Mutations in a nanobody designed against a Trp repressor family protein

The target is a Trp repressor family protein from Bacillota, and the sequence used may cover just one domain. The binder is a 118-residue nanobody (VHH) facing a site made of helices and adjoining loops.

Target sequence: MQIDKIEAKMIDEFFDGILALESKEECFAFFDDLLTLNENKTIIQRYQVAKMLYEKKTYQTIEKETHASTATIARVKRSLFDGNNSYDMLFKRIEQANKLTENEEE

Starting binder: QVQLVESGGGLVQAGGSLRLSCAASGSISSISKMGWYRQAPGKERELVAAIRFELDDTYYADSVKGRFTISRDNAKNTVYLQMNSLKPEDTAVYYCAAIDGDTLRRYWGQGTQVTVSS

Folding the sequences together gives this model.
Amino acid sequence: MQIDKIEAKMIDEFFDGILALESKEECFAFFDDLLTLNENKTIIQRYQVAKMLYEKKTYQTIEKETHASTATIARVKRSLFDGNNSYDMLFKRIEQANKLTENEEE
Amino acid sequence: QVQLVESGGGLVQAGGSLRLSCAASGSISSISKMGWYRQAPGKERELVAAIRFELDDTYYADSVKGRFTISRDNAKNTVYLQMNSLKPEDTAVYYCAAIDGDTLRRYWGQGTQVTVSS
Repeated sequence: MQIDKIEAKMIDEFFDGILALESKEECFAFFDDLLTLNENKTIIQRYQVAKMLYEKKTYQTIEKETHASTATIARVKRSLFDGNNSYDMLFKRIEQANKLTENEEE
Repeated sequence: QVQLVESGGGLVQAGGSLRLSCAASGSISSISKMGWYRQAPGKERELVAAIRFELDDTYYADSVKGRFTISRDNAKNTVYLQMNSLKPEDTAVYYCAAIDGDTLRRYWGQGTQVTVSS
């Protein structure tokens, strides 16, 4: 269907743009241009909640450090278990990259 | 590459108990999570309970909290769902799922019917 093909093309073009980013500075500039301050705060908060849940931190600790509501933490926990598994995959990749950097500095 | 075999479904009276099992085999070394989904006729498949292997961290849907318990047997790569205080609303096909921690791949079992009569 024409609409499905157009929507898929726009999604592909967006992620081609995401994958073209090459540094934290470029990521910061792009998302600062793309999103409002509140939108940026929301996605960064959700990411930090997911990371802390992945590390098995308590809801109390997560609330204190992220200022996320219990409802937000519960929704992110559901995504960690019911989602596409992208958090686990991503955090594992970051952990592996950090270990390689630490070994080279030692 | 991953095969999931469910067992333990059946017919049970309201208030009764069942224990489902799901055995994983094949290329299972990278499986990071396993869980149970259910699908009642005319409804969408929903996550019921899941366990993450590294930390034994668990998740339960609100509708089953306090009644269902997920657990695992590391030696056999088997996950169990203990279902207590069963209600007619729990009637569904229950599917085991396994999630690869290295990719976005998810594997499904064939499902086992659970029927709770009033």

The site spans target residues L53 to K56 and much of the stretch from K77 to K92, mixing charged and polar side chains with the aromatic Y54 and F81. Initially, the binder's CDR2 and nearby framework surround F81, while CDR1 and CDR3 reach N85 and its neighbours. Numbering runs sequentially along each chain, without an antibody scheme.

All structures and outcomes are computed, and none has experimental confirmation. Each candidate mutates the current lead, the best binder up to that point, and is compared with it.

(1) The complex between the target and the L104Y variant is predicted to bind more tightly than the starting design. In CDR3, the leucine rests against target S86 and M89. The tyrosine keeps M89, packs on D88 in place of S86 and makes a backbone hydrogen bond to N85, while binder D100 loses its own. The broad ring may cover this surface better. L104Y is carried forward.

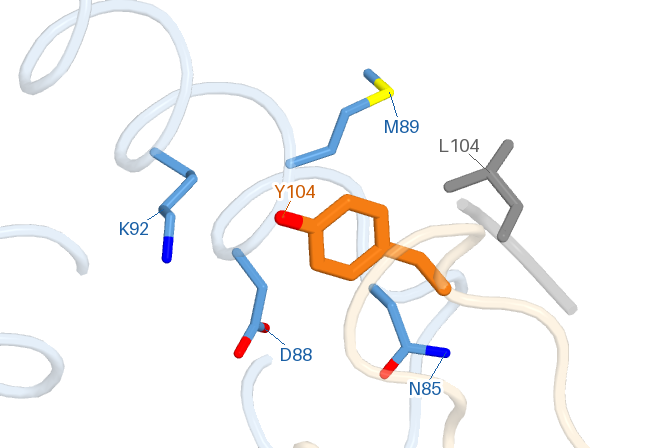
L104Y near target N85, D88, M89 and K92, with the old binder laid onto the new pose, the old side chain gray, the new one orange and target residues blue. Dashes in these pictures mark polar contacts in a single prediction; a bond that most other predictions lack is treated as absent in the text.

(2) The computed verdict on S32W is greatly reduced binding. The CDR1 serine only grazes target D88, whereas tryptophan hydrogen bonds to it and packs against Y54, D88 and K92. However, binder R52 loses its hydrogen bond to the Y54 backbone. The bulky indole may disturb the neighbouring fit, outweighing its added contacts.

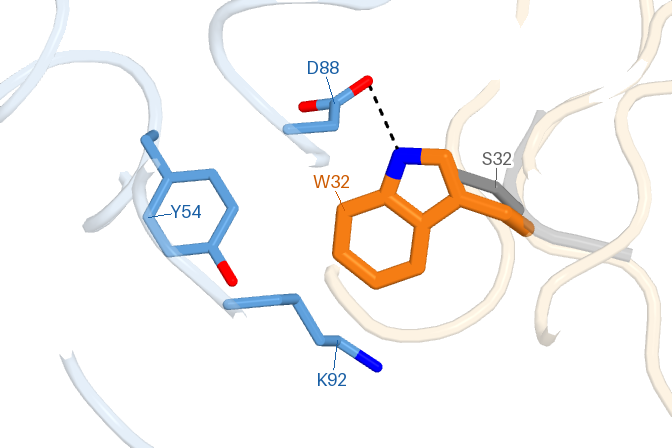
S32W beside target Y54, D88 and K92.

(3) It is I28T + Y104L that is being evaluated, and the result is predicted to be a looser binder than the current lead. CDR1 position 28 makes no steady target contact with either side chain. Leucine at 104 packs on target N85 and M89 but lacks the D88 contact and the backbone hydrogen bond to N85. That makes the reversion the likelier cause, although this candidate does not separate the mutations.

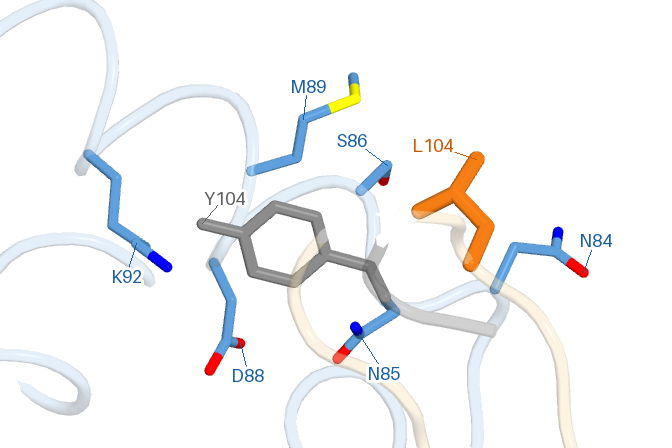
Y104L near target N85, D88 and M89.

(4) It would seem that D57N leaves predicted affinity for the target far lower. The CDR2 aspartate lies against target K56, and with asparagine the binder has no reliably modelled pose. The two side chains are nearly the same size, which suggests that negative charge matters beside the lysine, even though no salt bridge is modelled.

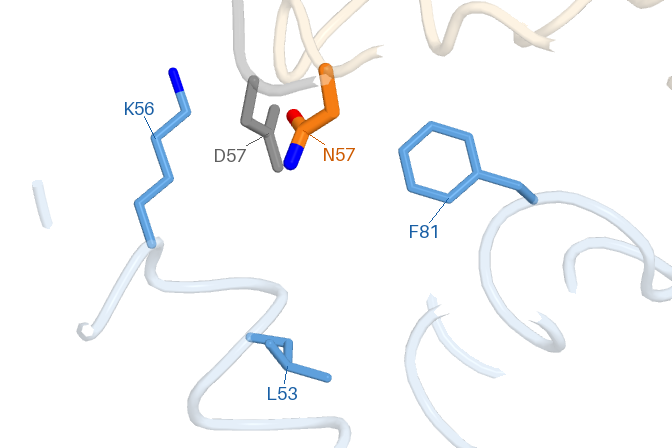
D57N near target L53, K56 and F81.

(5) With I99V on the binder, predicted affinity increases relative to the current lead. Both CDR3 side chains pack on target N85. Elsewhere, binder L55 gains contact with target E55, and binder R52 loses a hydrogen bond to the L53 backbone. These shifts do not clearly explain the gain, though the shorter valine may let the loop settle more comfortably. I99V joins L104Y in the lead.

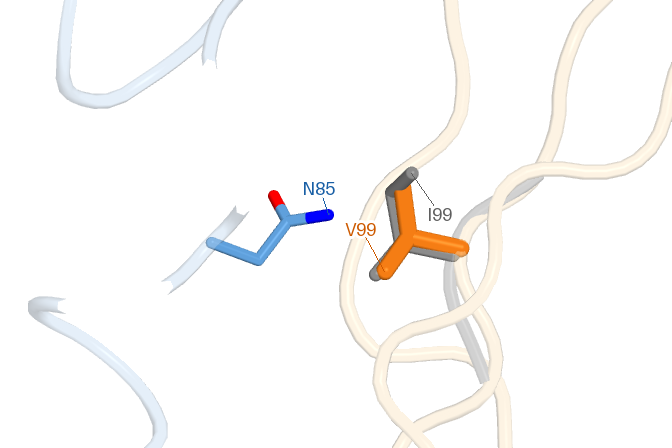
I99V beside target N85.

(6) The complex between the target and the E54N variant is predicted to bind about as tightly as the current lead. The CDR2 glutamate forms a salt bridge with target K92, while asparagine makes no lasting contact. Binder D102 now pairs with K92, G101 adds a backbone hydrogen bond to it, and D57 gains packing on F81. These replacements may offset the loss. The lead retains E54.

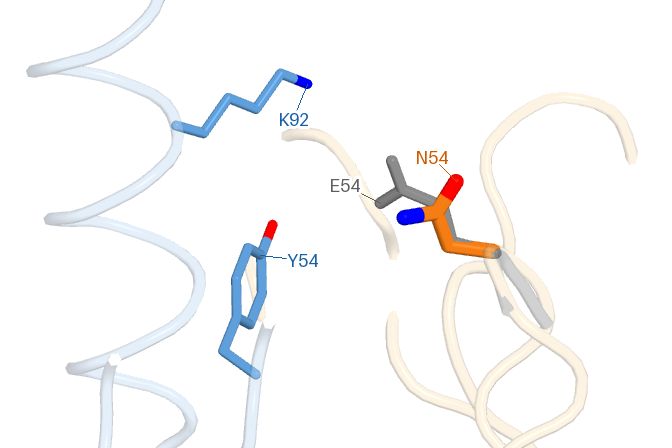
E54N near target Y54 and K92.

(7) The computed verdict on S32Y + R105K is improved binding. Where the CDR1 serine hardly reaches target D88, tyrosine packs against it and forms a hydrogen bond. CDR3 position 105 has no steady target contact before or after. Binder K33 and D57 gain packing on F81, while L55 leaves E55. Tyrosine, slimmer than tryptophan and tipped with a hydroxyl, plausibly suits D88, but neither mutation is tested alone. Both enter the lead.

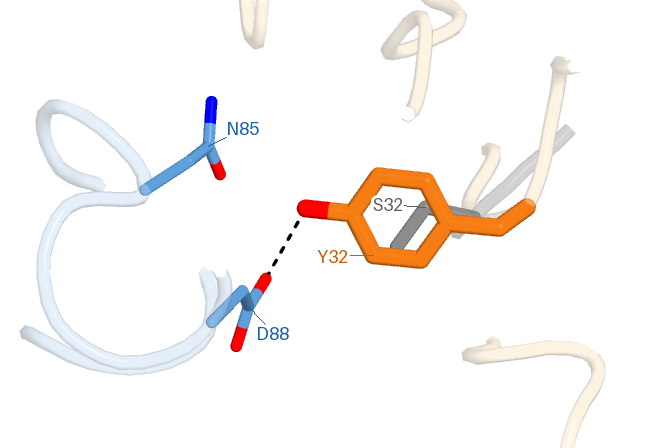
S32Y beside target N85 and D88.

(8) Y104L is evaluated on its own, and the result is predicted to be a much looser binder than the current lead. Leucine keeps the backbone hydrogen bond to target N85, packs on D88 and M89 and reaches K92, but gives up packing on N85. Binder K33 and D57 lose contact with F81, although R52 regains its bond to the L53 backbone. The ring may help seat the wider interface.

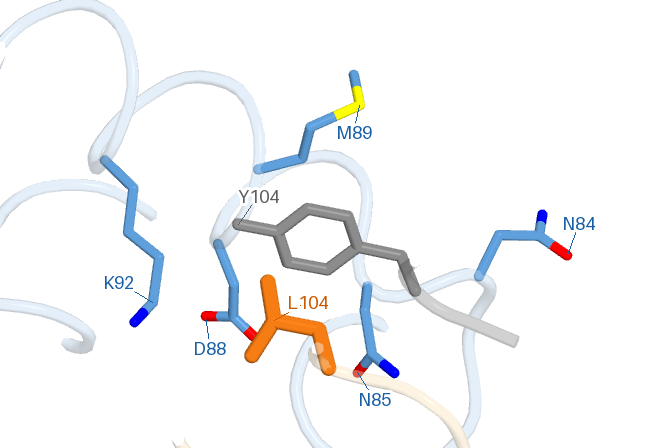
Y104L near target N85, D88, M89 and K92.

(9) It would seem that Y59R leaves predicted affinity far lower. This CDR2 tyrosine packs on target K77, R78 and F81, and the arginine variant cannot be placed with confidence. The mutation removes an aromatic face and introduces positive charge where two basic target residues sit, and either could account for the loss.

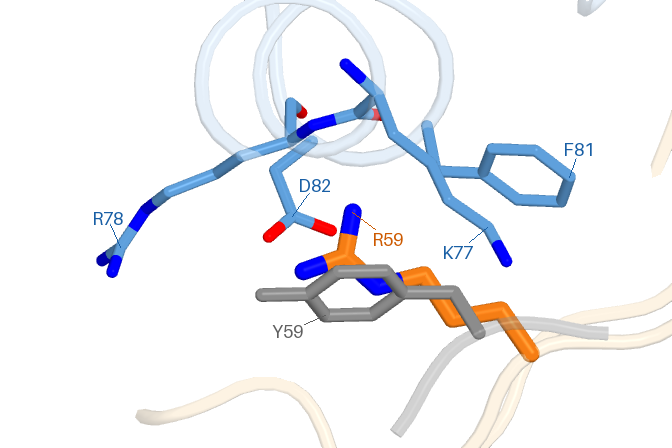
Y59R near target K77, R78, F81 and D82.

(10) With K33N + R106I on the binder, predicted affinity decreases sharply, and the pose becomes uncertain. In the lead, K33 of CDR1 forms a salt bridge with target D88, hydrogen bonds to N85 and the L80 backbone, and packs on F81. R106 of CDR3 hydrogen bonds to the backbone of F81 and G83. Asparagine lacks lysine's reach and charge, and isoleucine's side chain cannot hydrogen bond, but their separate costs are unknown.

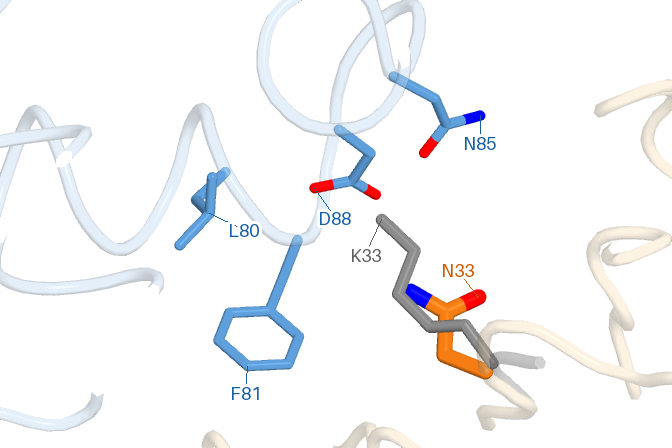
K33N near target L80, F81, N85 and D88, with the variant laid onto the earlier design's pose.

(11) The complex between the target and the V99I variant is predicted to bind less tightly than the current lead. Valine packs on target N85, which the larger isoleucine only brushes. Binder K33 loses its packing on F81, Y104 its backbone bond to N85, and R106 its bond to the F81 backbone. Together with candidate 5, this suggests that the extra carbon hinders the seating of CDR3.

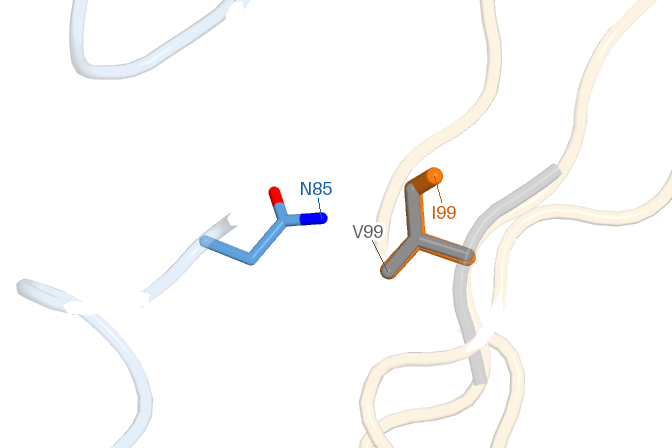
V99I beside target N85.

(12) The computed verdict on D57Y is greatly reduced binding, with no dependable pose. In the current lead, the aspartate contacts both target K56 and F81. A ring might in principle pack on either, but tyrosine is bulkier and, like asparagine, lacks the negative charge.

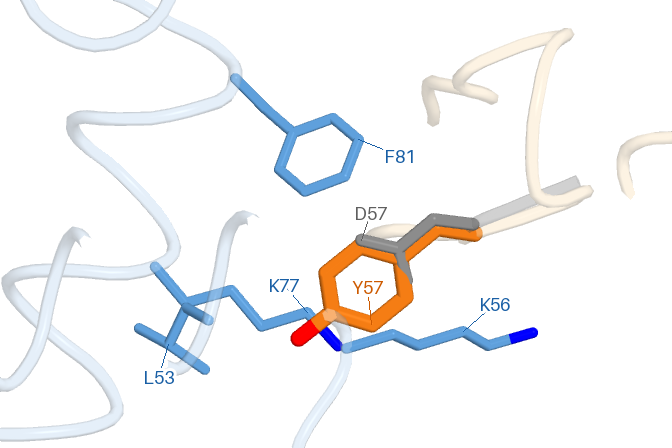
D57Y near target L53, K56, K77 and F81.

(13) It is D57I that is being evaluated, and the result is predicted to be a much looser binder than the current lead. A branched hydrophobic side chain replaces the acid next to target K56 and F81, and the placement is again unreliable. Amide, aromatic and aliphatic replacements all fare poorly, so loss of charge is the simplest shared explanation.

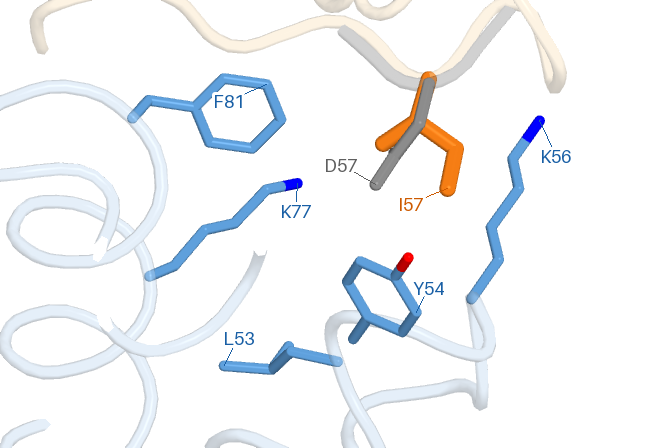
D57I near target Y54, K56, K77 and F81, with the variant laid onto the earlier design's pose.

(14) It would seem that V99N + Y104A leaves predicted affinity far lower, with no convincing pose. Both CDR3 residues pack on target N85 in the lead, and Y104 also covers D88 and M89. One mutation makes a small hydrophobic side chain polar and the other removes a ring, so the loss cannot be apportioned here.

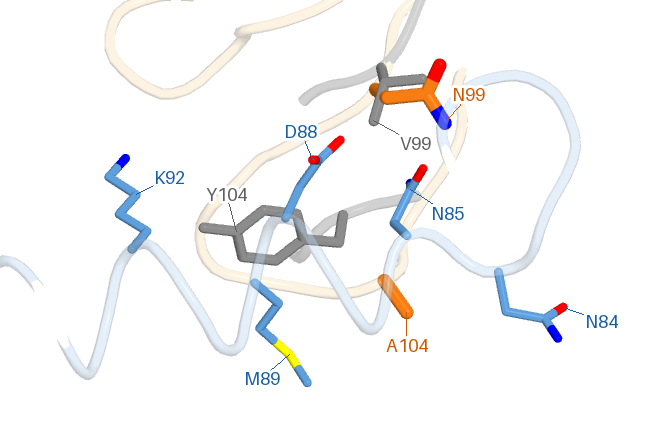
V99N + Y104A near target N85, D88 and M89.

(15) With Y104A alone on the binder, predicted affinity decreases sharply, and no trustworthy pose emerges. A methyl group probably cannot span target N85, D88 and M89 as tyrosine does. This mutation suffices for a loss like that of candidate 14, leaving the effect of V99N unresolved.

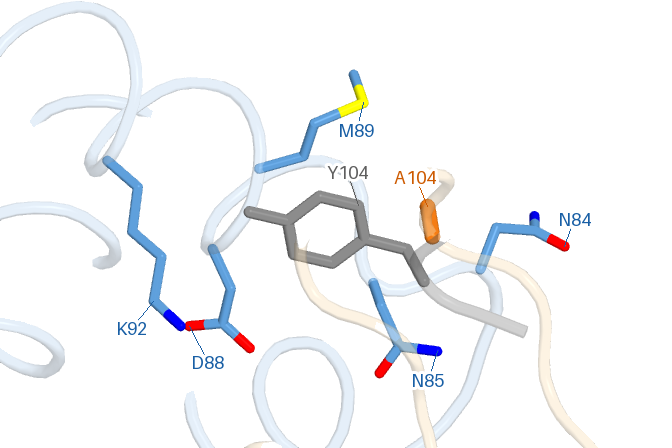
Y104A near target N85, D88, M89 and K92.

(16) The complex between the target and the Y104E variant is predicted to bind far less tightly than the current lead, and its arrangement is uncertain. Glutamate brings negative charge to a position that contacts the target's acidic D88 and hydrophobic M89. Repulsion may contribute, but neutral leucine and alanine also fall short, pointing to the missing ring as the common cause.

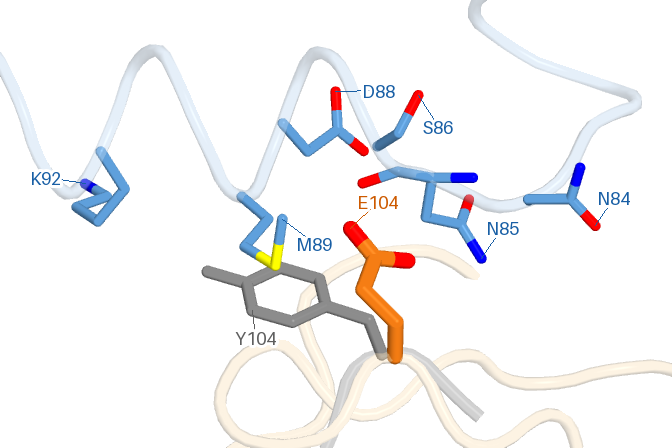
Y104E near target N85, D88, M89 and K92, with the variant laid onto the earlier design's pose.

(17) The computed verdict on L55I + Y59R is greatly reduced binding, without a reliable pose. In the lead, L55 of CDR2 packs on target K56 and makes a backbone hydrogen bond to it, while Y59 rests on K77, R78 and F81. Y59R alone has a similar effect in candidate 9, so little can be inferred about isoleucine at 55.

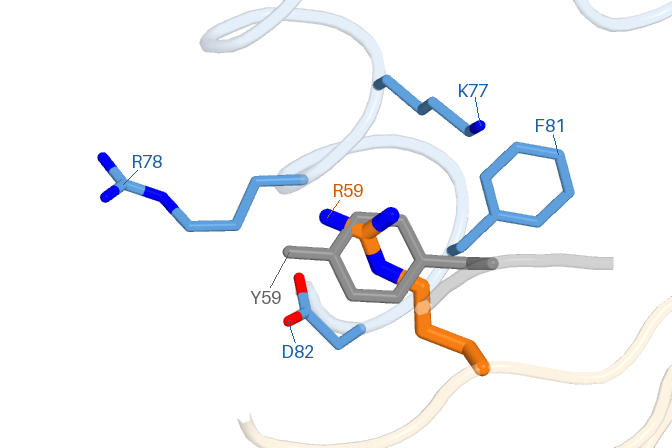
Y59R near target K77, R78, F81 and D82.

(18) It is R52Y + Y59V that is being evaluated, and the result is predicted to be a much looser binder with an uncertain pose. In the lead, R52 of CDR2 hydrogen bonds to the target's Y54 backbone and packs on Y54 and F81. Valine at 59 is probably too short to cover K77, R78 and F81. Both mutations alter the surroundings of F81, and either could be responsible.

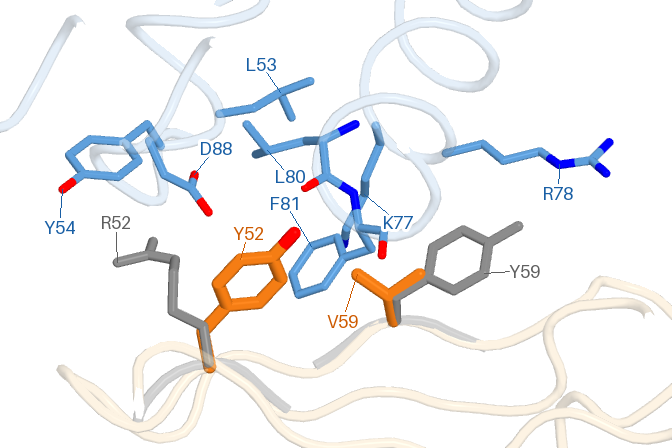
R52Y + Y59V near target Y54, K77, R78 and F81, with the variant laid onto the earlier design's pose.

(19) It would seem that R52Y alone leaves predicted affinity far lower, although a pose is obtained. Tyrosine keeps contact with target F81 and gains packing and a hydrogen bond at D88, but loses arginine's hold on Y54. Binder K33 and D57 also lose their packing on F81. Arginine's long, flexible side chain appears better suited to bridging Y54 and F81. The separate cost of Y59V remains unknown.

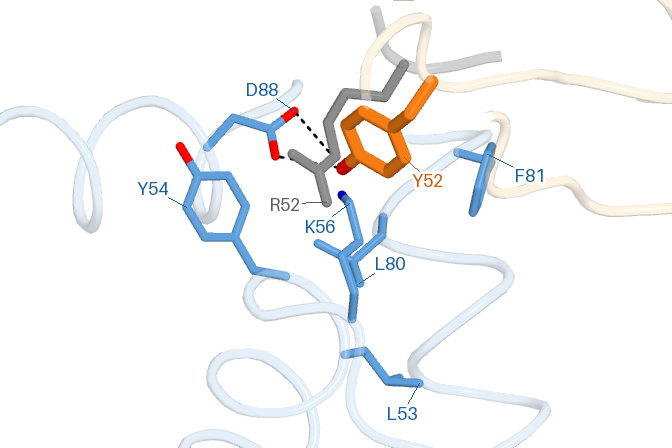
R52Y near target Y54, F81 and D88.

The best design overall is candidate 7, which differs from the start by S32Y + I99V + Y104 in place of L104 + R105K. It is predicted to bind far better than the starting binder, and its interface is modelled with moderate confidence.

Final binder: QVQLVESGGGLVQAGGSLRLSCAASGSISSIYKMGWYRQAPGKERELVAAIRFELDDTYYADSVKGRFTISRDNAKNTVYLQMNSLKPEDTAVYYCAAVDGDTYKRYWGQGTQVTVSS

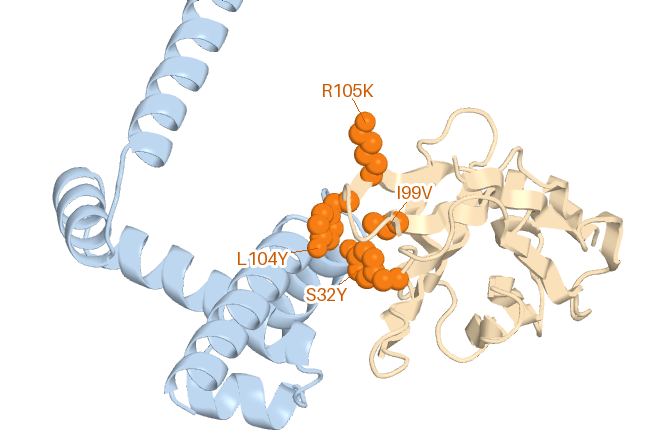
The whole final complex, with the target pale blue, the binder pale orange and side chains that differ from the start as orange spheres.

The predictions favor a binder that encloses target F81 and covers N85, D88 and M89. In CDR2, they favor arginine at 52 across Y54 and F81, aspartate at 57 beside K56, and tyrosine at 59 against K77, R78 and F81. In CDR3, they favor tyrosine at 104 and the compact valine at 99. Binder Y32, K33 and R106 supply polar contacts to D88, N85 and the target backbone, though the evidence for each comes from paired mutations. Framework Y37 and L47, which contact D82, are untested, as is A50 against F81.

The predictions disfavor neutral replacements at 57, non-aromatic ones at 104, arginine at 59, tyrosine at 52, tryptophan at 32 and isoleucine at 99. The salt bridge from binder E54 appears dispensable, and added contacts seem of little value when they come at the expense of those to target Y54 or F81.